# Tuning a nanobody against a Chloroflexota histidine kinase

The surface this nanobody covers is a largely hydrophobic helix face and the neighbouring beta strand, which offers both backbone groups and charged side chains. It belongs to a histidine kinase from Chloroflexota, and the sequence may be just one domain of that protein.

Target: MIANSPDSQPVNLKRKAVHAKDATILIVEDNPSNFVLMARMLAYMGVQRCEWKTSGWQVVEFADTLPQVYLILMDIRLPYEDGYAALKKLRDHPRLTDTMVVAVTAEASSEQMAKARAAGFDGFIGKPLDPDKFPDQISRLLRGEEVWELGTR

Starting nanobody: QVQLVESGGGSVQAGGSLRLSCAASGSISSIRAMAWFRQAPGKGREGVAVISGSTSYGDAVKGRFTISQDNAKNTLYLQMNSLKPEDTAMYYCAAGPLRFGSENLGIPELYGYWGQGTQVTVSS

Structure prediction before any mutation:
């Protein structure tokens, strides 16, 4: 181990960093306009592969068909199967248990964020998405950092 | 910085065939998906076929239309067989920076570059 100060630790990275051009990002979002907004911002940042599911139904099965999903941006209020149930299935899956899963939700309160953290999400971003902040939020996620932000709406 | 020019449209009888071409030029190395869209009068743009590593087709054209490309000529093709009067539309070539699966077929807002279109008219 390289010597460090006894009282300091490196930033605790949740996952290995990935270059935007190599990341597959899955967006689970039932509103097409919200999907398009996110997809266009991701493309601006150099992301080349973006997938879309419109519900929580069979999210795990769909994600397992892809070569390797790095990050899932998931609205936790989805029809049929909510994001918490989907997260539990992802964490039980041998290939997907370590995929970063970030809650993206209009129910952005400290209580909802604490619930998401306790459930095992790797981040939380409040809606409406802020185009001035979202690129930095995604950049941090691609570096393997967690993002926990309520937004200012 | 990407220019797309369609050709090959025209009038045919029902049951006939046409082949559309789309010549791409400019900064084409940034393109990850190419597609054909169509628009009939008074309707919105409808996704017809997408190539972005794999191919995907709209339900109305599956089995009759084939999308392909010639990378040496930077040209996208749409082979249209067994044409029906309801295939009558202006056909547009589109290109964009994202690869995506078949569930995203026909989302025009994801494409940044568009041709001016070529008319296909199918008479009964």
């Amino acid at each position: 181990m390289i010597a460090n100060s006894p009282d300091s630790q490196p930033v605790n990275l949740k996952r290995k960093a990935v270059h935007a051009k190599d990341a597959t990002i899955l967006i689970v979002e039932d509103n097409p306009s919200n999907f398009v907004l996110m997809a266009r911002m991701l493309a601006y940042m150099g992301v080349q592969r973006c997938e879309w599911k419109t519900s929580g139904w069979q999210v795990v099965e769909f994600a397992d068909t892809l070569p390797q999903v790095y990050l899932i941006l998931m609205d936790i209020r989805l029809p049929y199967e909510d994001g918490y149930a989907a997260l539990k299935k992802l964490r039980d899956h041998p290939r997907l248990t370590d995929t970063m899963v970030v809650a993206v939700t209009a129910e952005a309160s400290s209580e909802q964020m604490a619930k998401a953290r306790a459930a095992g999400f790797d981040g939380f971003i409040g809606k409406p998405l802020d185009p001035d902040k979202f690129p930095d939020q995604i950049s941090r996620l691609l570096r393997g950092e967690e993002v926990w932000e309520l937004g200012t709406r | 910085q990407v220019q797309l020019v369609e050709s090959g449209g025209g009038s045919v009888q029902a049951g006939g065939s046409l082949r559309l071409s789309c010549a791409a030029s400019g900064s084409i190395s940034s393109i990850r998906a190419m597609a054909w869209f169509r628009q009939a009068p008074g309707k919105g743009r409808e996704g017809v076929a997408v190539i972005s590593g794999s191919t995907s087709y709209g339900d109305a054209v599956k089995g009759r239309f084939t999308i392909s490309q010639d990378n040496a000529k930077n040209t996208l093709y749409l082979q249209m067989n067994s044409l029906k009067p309801e295939d009558t539309a202006m056909y547009y070539c589109a290109a964009g920076p994202l690869r995506f699966g078949s569930e995203n077929l026909g989302i025009p807002e994801l494409y940044g570059y568009w041709g001016q279109g070529t008319q296909v008219t199918v008479s009964s």

Residues are numbered sequentially along each chain, without an antibody numbering scheme. All structures, and the effect of every mutation, come from computational prediction rather than measurement.

The binder starts with Arg32 in CDR1 touching the target, and its other main contacts come from CDR3. Each variant is built on the best design so far and compared with it.

1. R99S and F100Y change adjacent CDR3 residues. The binder's Arg99 forms backbone hydrogen bonds with the target's Gln48 and Cys50 and lies against the like-charged Arg49, while Phe100 only grazes the target's Cys50 and Glu51. The variant ranks worse. It has no reliable predicted pose, and neither mutation can be singled out as the cause.

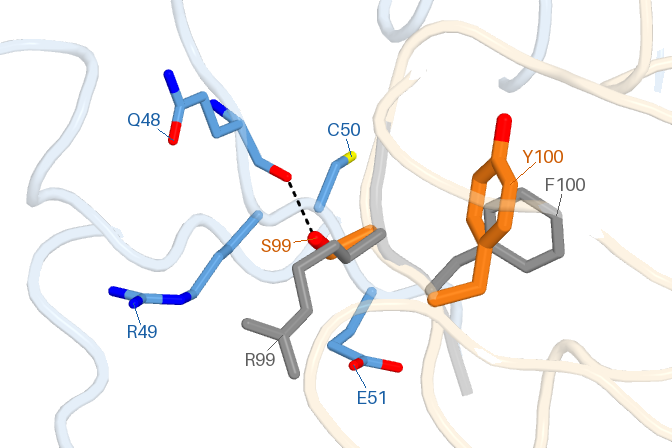
R99S and F100Y near the target's Gln48 to Glu51, with old side chains in gray, new ones in orange and target residues in blue. Each close-up shows one of several predicted models, with close polar atoms joined by dashes; some don't hold up in repeat predictions, and the text doesn't count them.

2. L98V shortens a binder leucine that nestles among the target's Ala39, Ala43, Val47, Gln48 and Cys50. This ranks worse, and the binder's placement becomes uncertain. Valine branches right next to the backbone and may not reach into this hollow between helix and strand.

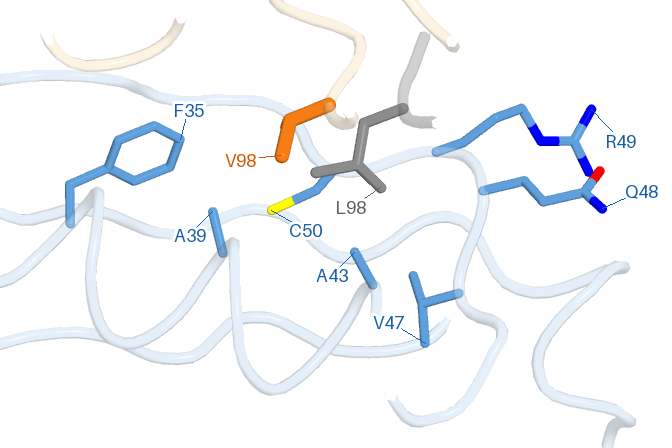
L98V with the target's Ala39, Ala43, Val47 and Cys50.

3. R99E reverses the charge of the binder residue lying against the target's Arg49. It ranks better and is carried forward. Glu99 keeps both the backbone hydrogen bonds and the packing on Arg49, and the binder's Pro97 now rests on the target's Ala43. No salt bridge appears, so the likely benefit is relief of repulsion between two arginines.

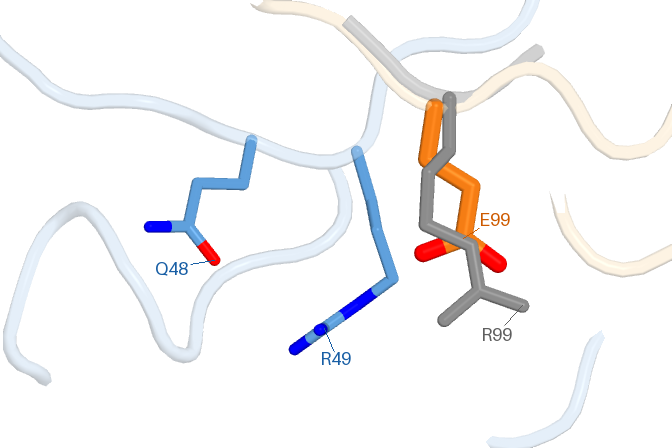
R99E beside the target's Gln48 and Arg49.

4. R32K and L110N alter two parts of the binder. Arg32 hydrogen-bonds to the target's Gln48 and packs against it, while Leu110 now covers the target's Phe35 and Val36. The pair ranks far worse, with no dependable pose. Lysine lacks arginine's flat hydrogen-bonding head, and asparagine is a polar partner for a greasy patch, so either could be responsible.

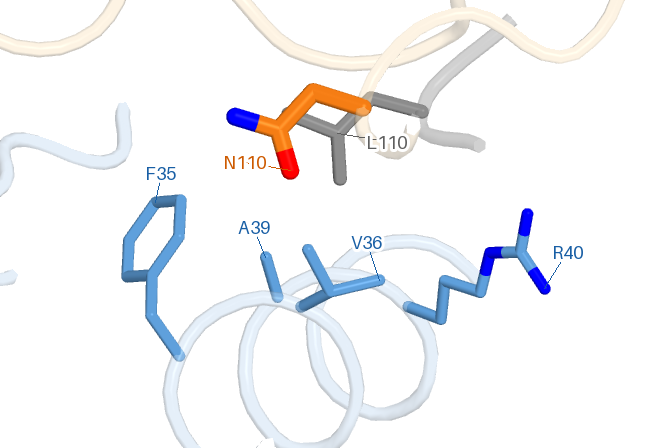
L110N by the target's Phe35, Val36, Ala39 and Arg40.

5. L98V is now combined with F100M, changing the binder's leucine in the hollow and the phenylalanine that skims the target's Cys50 and Glu51. The result ranks far worse and cannot be placed with confidence. Valine was already unfavorable alone, so this says little about methionine.

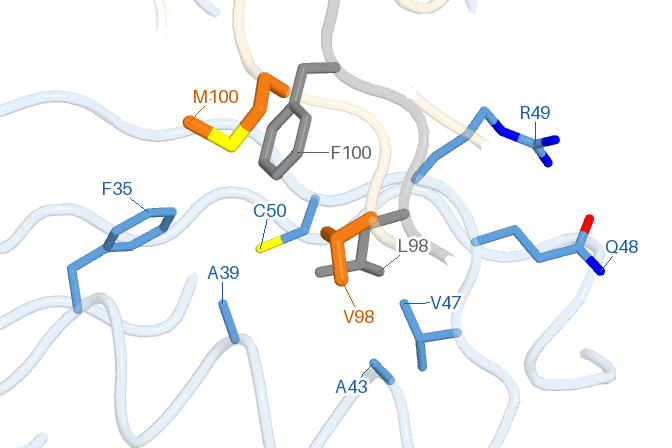
L98V and F100M with the target's Phe35, Ala39, Ala43 and Val47 to Cys50.

6. E99T and S102F replace the binder's Glu99, paired with the target strand and packed on Arg49, and Ser102, whose backbone hydrogen-bonds to the target's Glu51. The variant ranks worse, and its pose is unresolved. Threonine may cover Arg49 poorly, or phenylalanine may crowd the strand; the two effects cannot be separated.

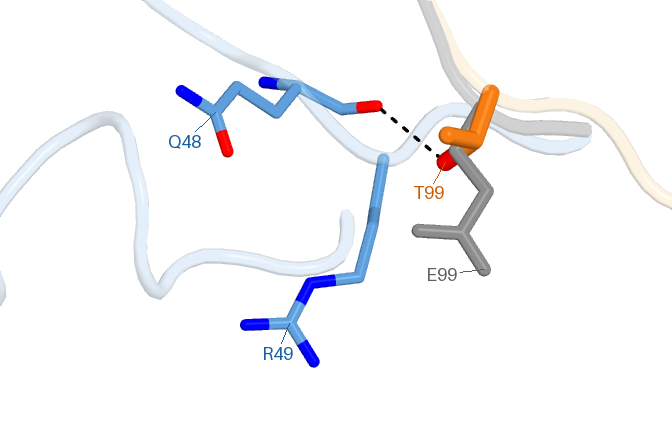
E99T next to the target's Gln48 and Arg49.

7. G101H adds a side chain where the binder has only a backbone hydrogen bond to the target's Glu51. This ranks far better and becomes the best design so far. His101 keeps that bond, adds a side-chain hydrogen bond to Glu51, and packs on Glu51 and the target's Leu66. The binder's Ser102 also gains a hydrogen bond to the backbone of the target's Trp52. A ring that is both polar and good at packing seems to suit this spot, outweighing lost contacts with the target's Ala43, Val47 and Val36, made by Pro97, Leu98 and Leu110 respectively.

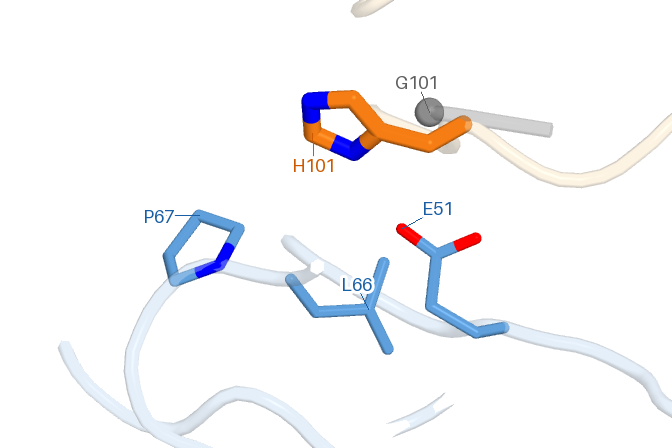
G101H with the target's Glu51, Leu66 and Pro67.

8. L98I swaps in an isomer of the binder's leucine, which currently touches the target's Ala39, Ala43, Gln48 and Cys50. It ranks far worse. Ile98 trades Gln48 for Arg49, and the binder's Ser102 loses its bond to the Trp52 backbone. Since size and hydrophobicity are about the same, the hollow probably discriminates by shape.

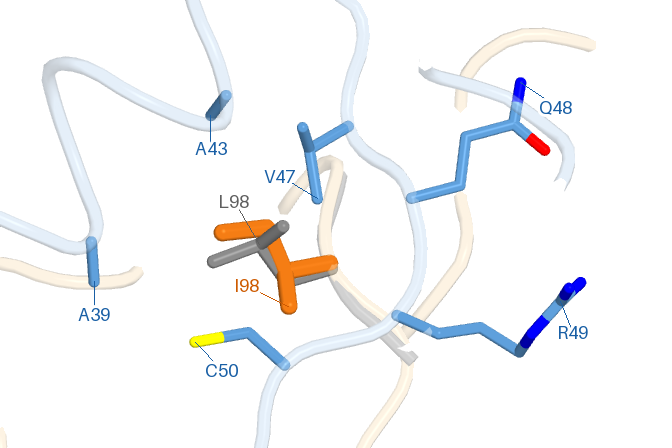
L98I among the target's Ala39, Ala43 and Val47 to Cys50.

9. L98R and H101N change the binder's leucine in the hollow and the histidine that engages the target's Glu51 and Leu66. Together they rank far worse, leaving no trustworthy pose. Arginine would bring a charge into a mostly nonpolar site, and asparagine offers less packing surface than histidine, though their shares of the loss are unknown.

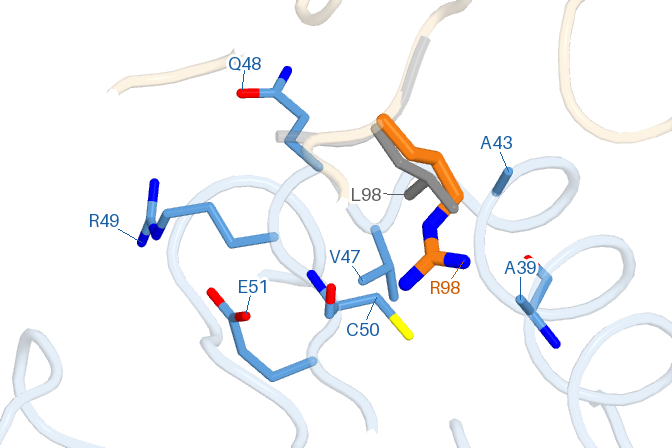
L98R, laid onto the earlier design's pose, with the target's Ala39, Ala43 and Val47 to Glu51.

10. P97T replaces a binder proline that only brushes the target's Ala43 and Gln48. The mutation ranks worse. Thr97 remains peripheral, and the binder's Leu105 picks up the target's Phe35, but Ser102 loses hydrogen bonds to the target's Glu51 and Trp52. Proline's restricted backbone may help hold CDR3 in shape.

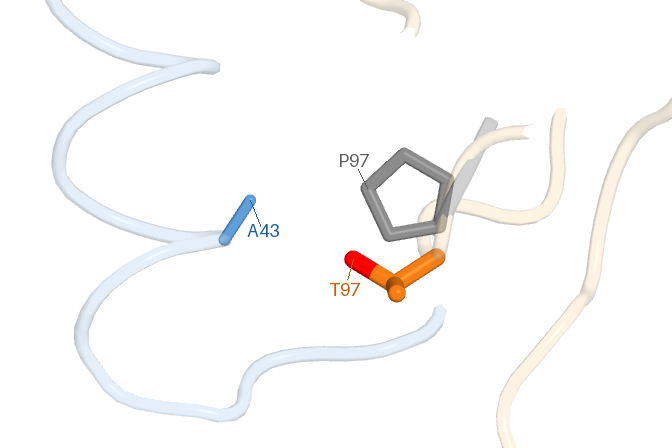
P97T near the target's Ala43.

11. L110S puts a small polar residue in place of the binder leucine resting on the target's Phe35. This one ranks far worse. Ser110 hardly reaches Phe35 or Val36, and His101 shifts toward the target's Arg49, losing its side-chain contacts with Glu51 and Leu66. New packing by the binder's Pro97 on Ala43 and Ser102 on Phe62 does not compensate. Leucine probably both shields Phe35 and steadies the loop.

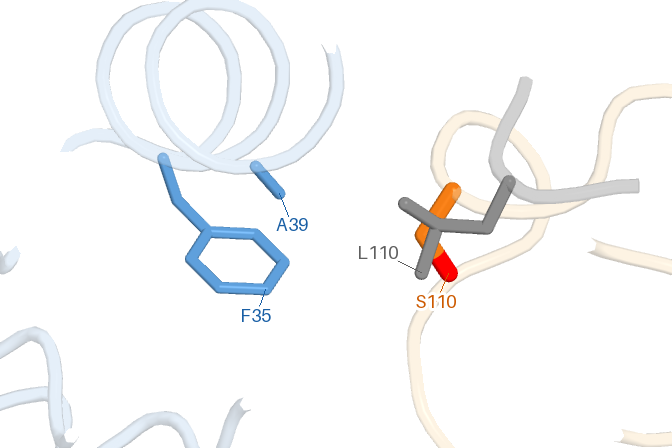
L110S with the target's Phe35 and Ala39.

12. R32H and P97F put rings in place of the binder's Arg32, hydrogen-bonded to the target's Gln48, and Pro97, in slight contact with Ala43 and Gln48. The combination ranks far worse. His32 still packs on Gln48 but makes no hydrogen bond, Phe97 finds little to touch, and Ser102 loses its bond to the target's Trp52. A shorter reach at 32 and altered loop geometry are both plausible causes.

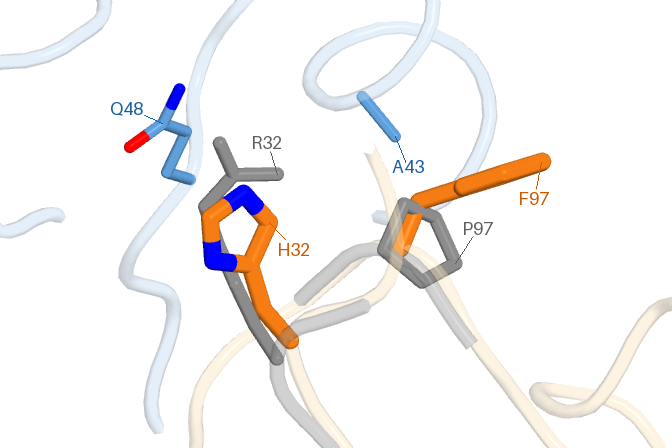
R32H and P97F near the target's Ala43 and Gln48.

13. L98V returns, now in the design carrying His101, where the binder's leucine contacts the target's Ala39, Ala43, Gln48 and Cys50. It ranks far worse, again without a credible pose. The added contacts at Glu51 apparently cannot make up for a poorer fit in the hollow.

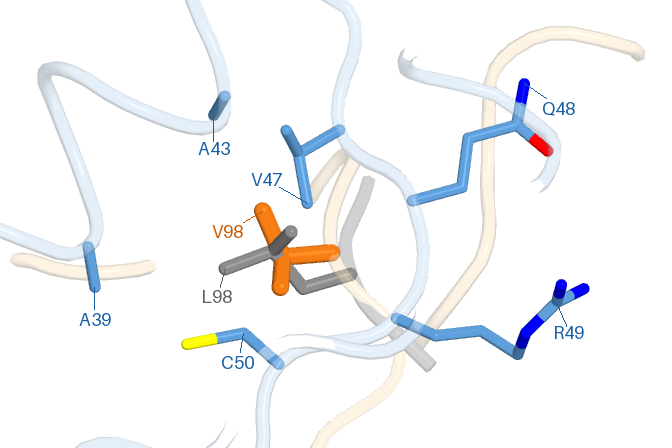
L98V with the target's Ala39, Ala43 and Val47 to Cys50.

14. L98Y brings a large aromatic side chain into the same hollow, beside the target's Ala39 and Ala43. The variant ranks far worse and has no settled placement. Tyrosine is probably too bulky, consistent with a site that matches leucine closely in size and shape.

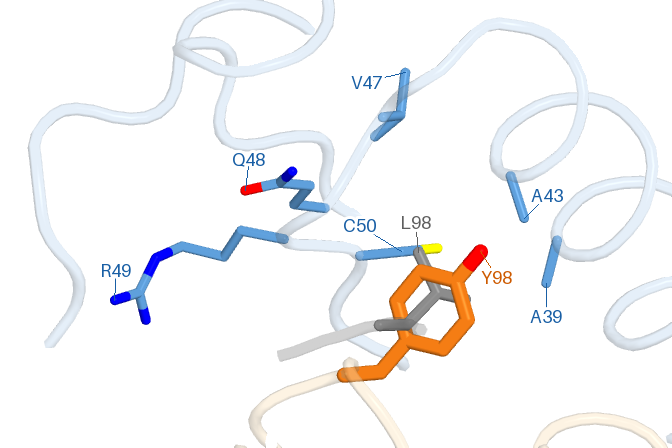
L98Y with the target's Ala39, Ala43 and Val47 to Cys50.

15. E99L and F100M replace the binder's glutamate on the target's Arg49 and the phenylalanine that scarcely meets Cys50 and Glu51. The pair ranks better, and both are kept. Leu99 preserves the backbone pairing and the packing on Arg49, Met100 reaches the target's Phe35, and Ser102 gains contact with the target's Phe62. Methionine's flexibility may let it join the hydrophobic patch, but neither mutation is isolated. Position 99 evidently does not require a negative charge.

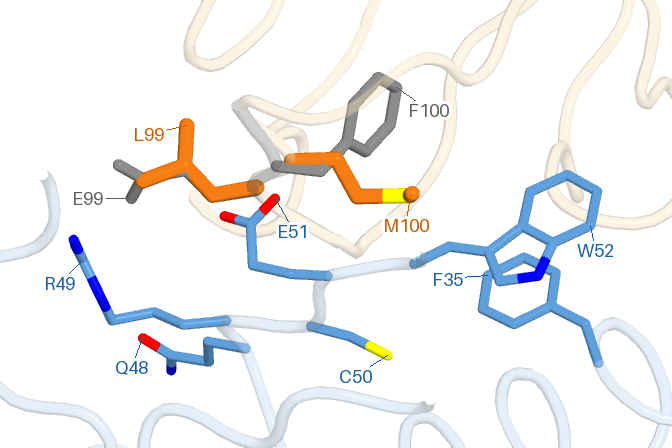
E99L and F100M with the target's Phe35 and Gln48 to Trp52.

16. P97L and I107L change the binder's lightly contacting proline near Ala43 and Gln48, and an isoleucine packed on the target's Phe35 and Trp52. This variant ranks worse. Leu97 stays at the margin, while Leu107 keeps both aromatic partners and adds the target's Val36. However, the binder's Leu110 slides from Phe35 to Val36, and Arg32 stops packing on Gln48. Either mutation might cause this rearrangement.

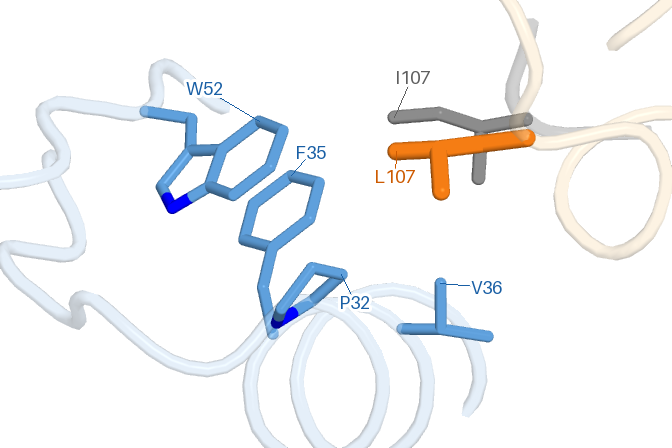
I107L with the target's Pro32, Phe35, Val36 and Trp52.

The best design overall is variant 15, which differs from the start by R99L, F100M and G101H. It ranks far better than the starting nanobody, and its interface is predicted with confidence.

Final nanobody: QVQLVESGGGSVQAGGSLRLSCAASGSISSIRAMAWFRQAPGKGREGVAVISGSTSYGDAVKGRFTISQDNAKNTLYLQMNSLKPEDTAMYYCAAGPLLMHSENLGIPELYGYWGQGTQVTVSS

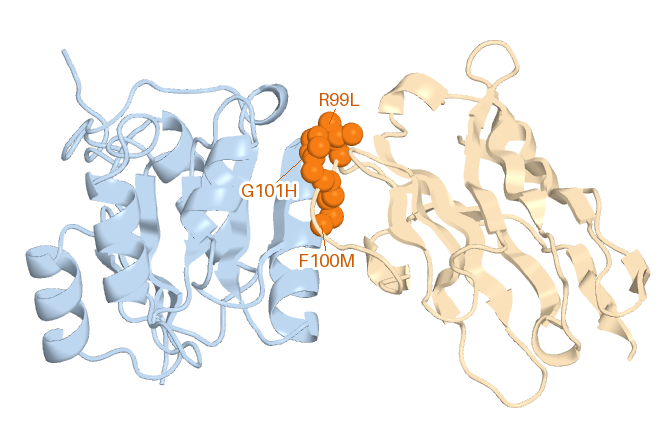
The final complex, with the target in pale blue, the binder in pale orange and side chains that differ from the start as orange spheres.

Against this target, the predictions favor a CDR3 that pairs with the strand while covering the adjacent helix. Binder position 98 wants leucine in the hollow by the target's Ala39 and Ala43; valine, isoleucine and tyrosine all rank lower. Position 99 supplies backbone bonds to the target's Gln48 and Cys50, and does well with glutamate or, alongside Met100, leucine, avoiding a positive charge beside Arg49. Histidine at 101 engages the target's Glu51 and Leu66, with Ser102 bonding to Glu51 and the Trp52 backbone.

The target's Phe35 is best covered by hydrophobic side chains, here the binder's Met100, Ile107 and Leu110, and a small polar residue at 110 should be avoided. The predictions also favor keeping the binder's Pro97, probably for loop shape, and Arg32 for its hydrogen bond to Gln48, although Arg32 was only ever changed together with another residue.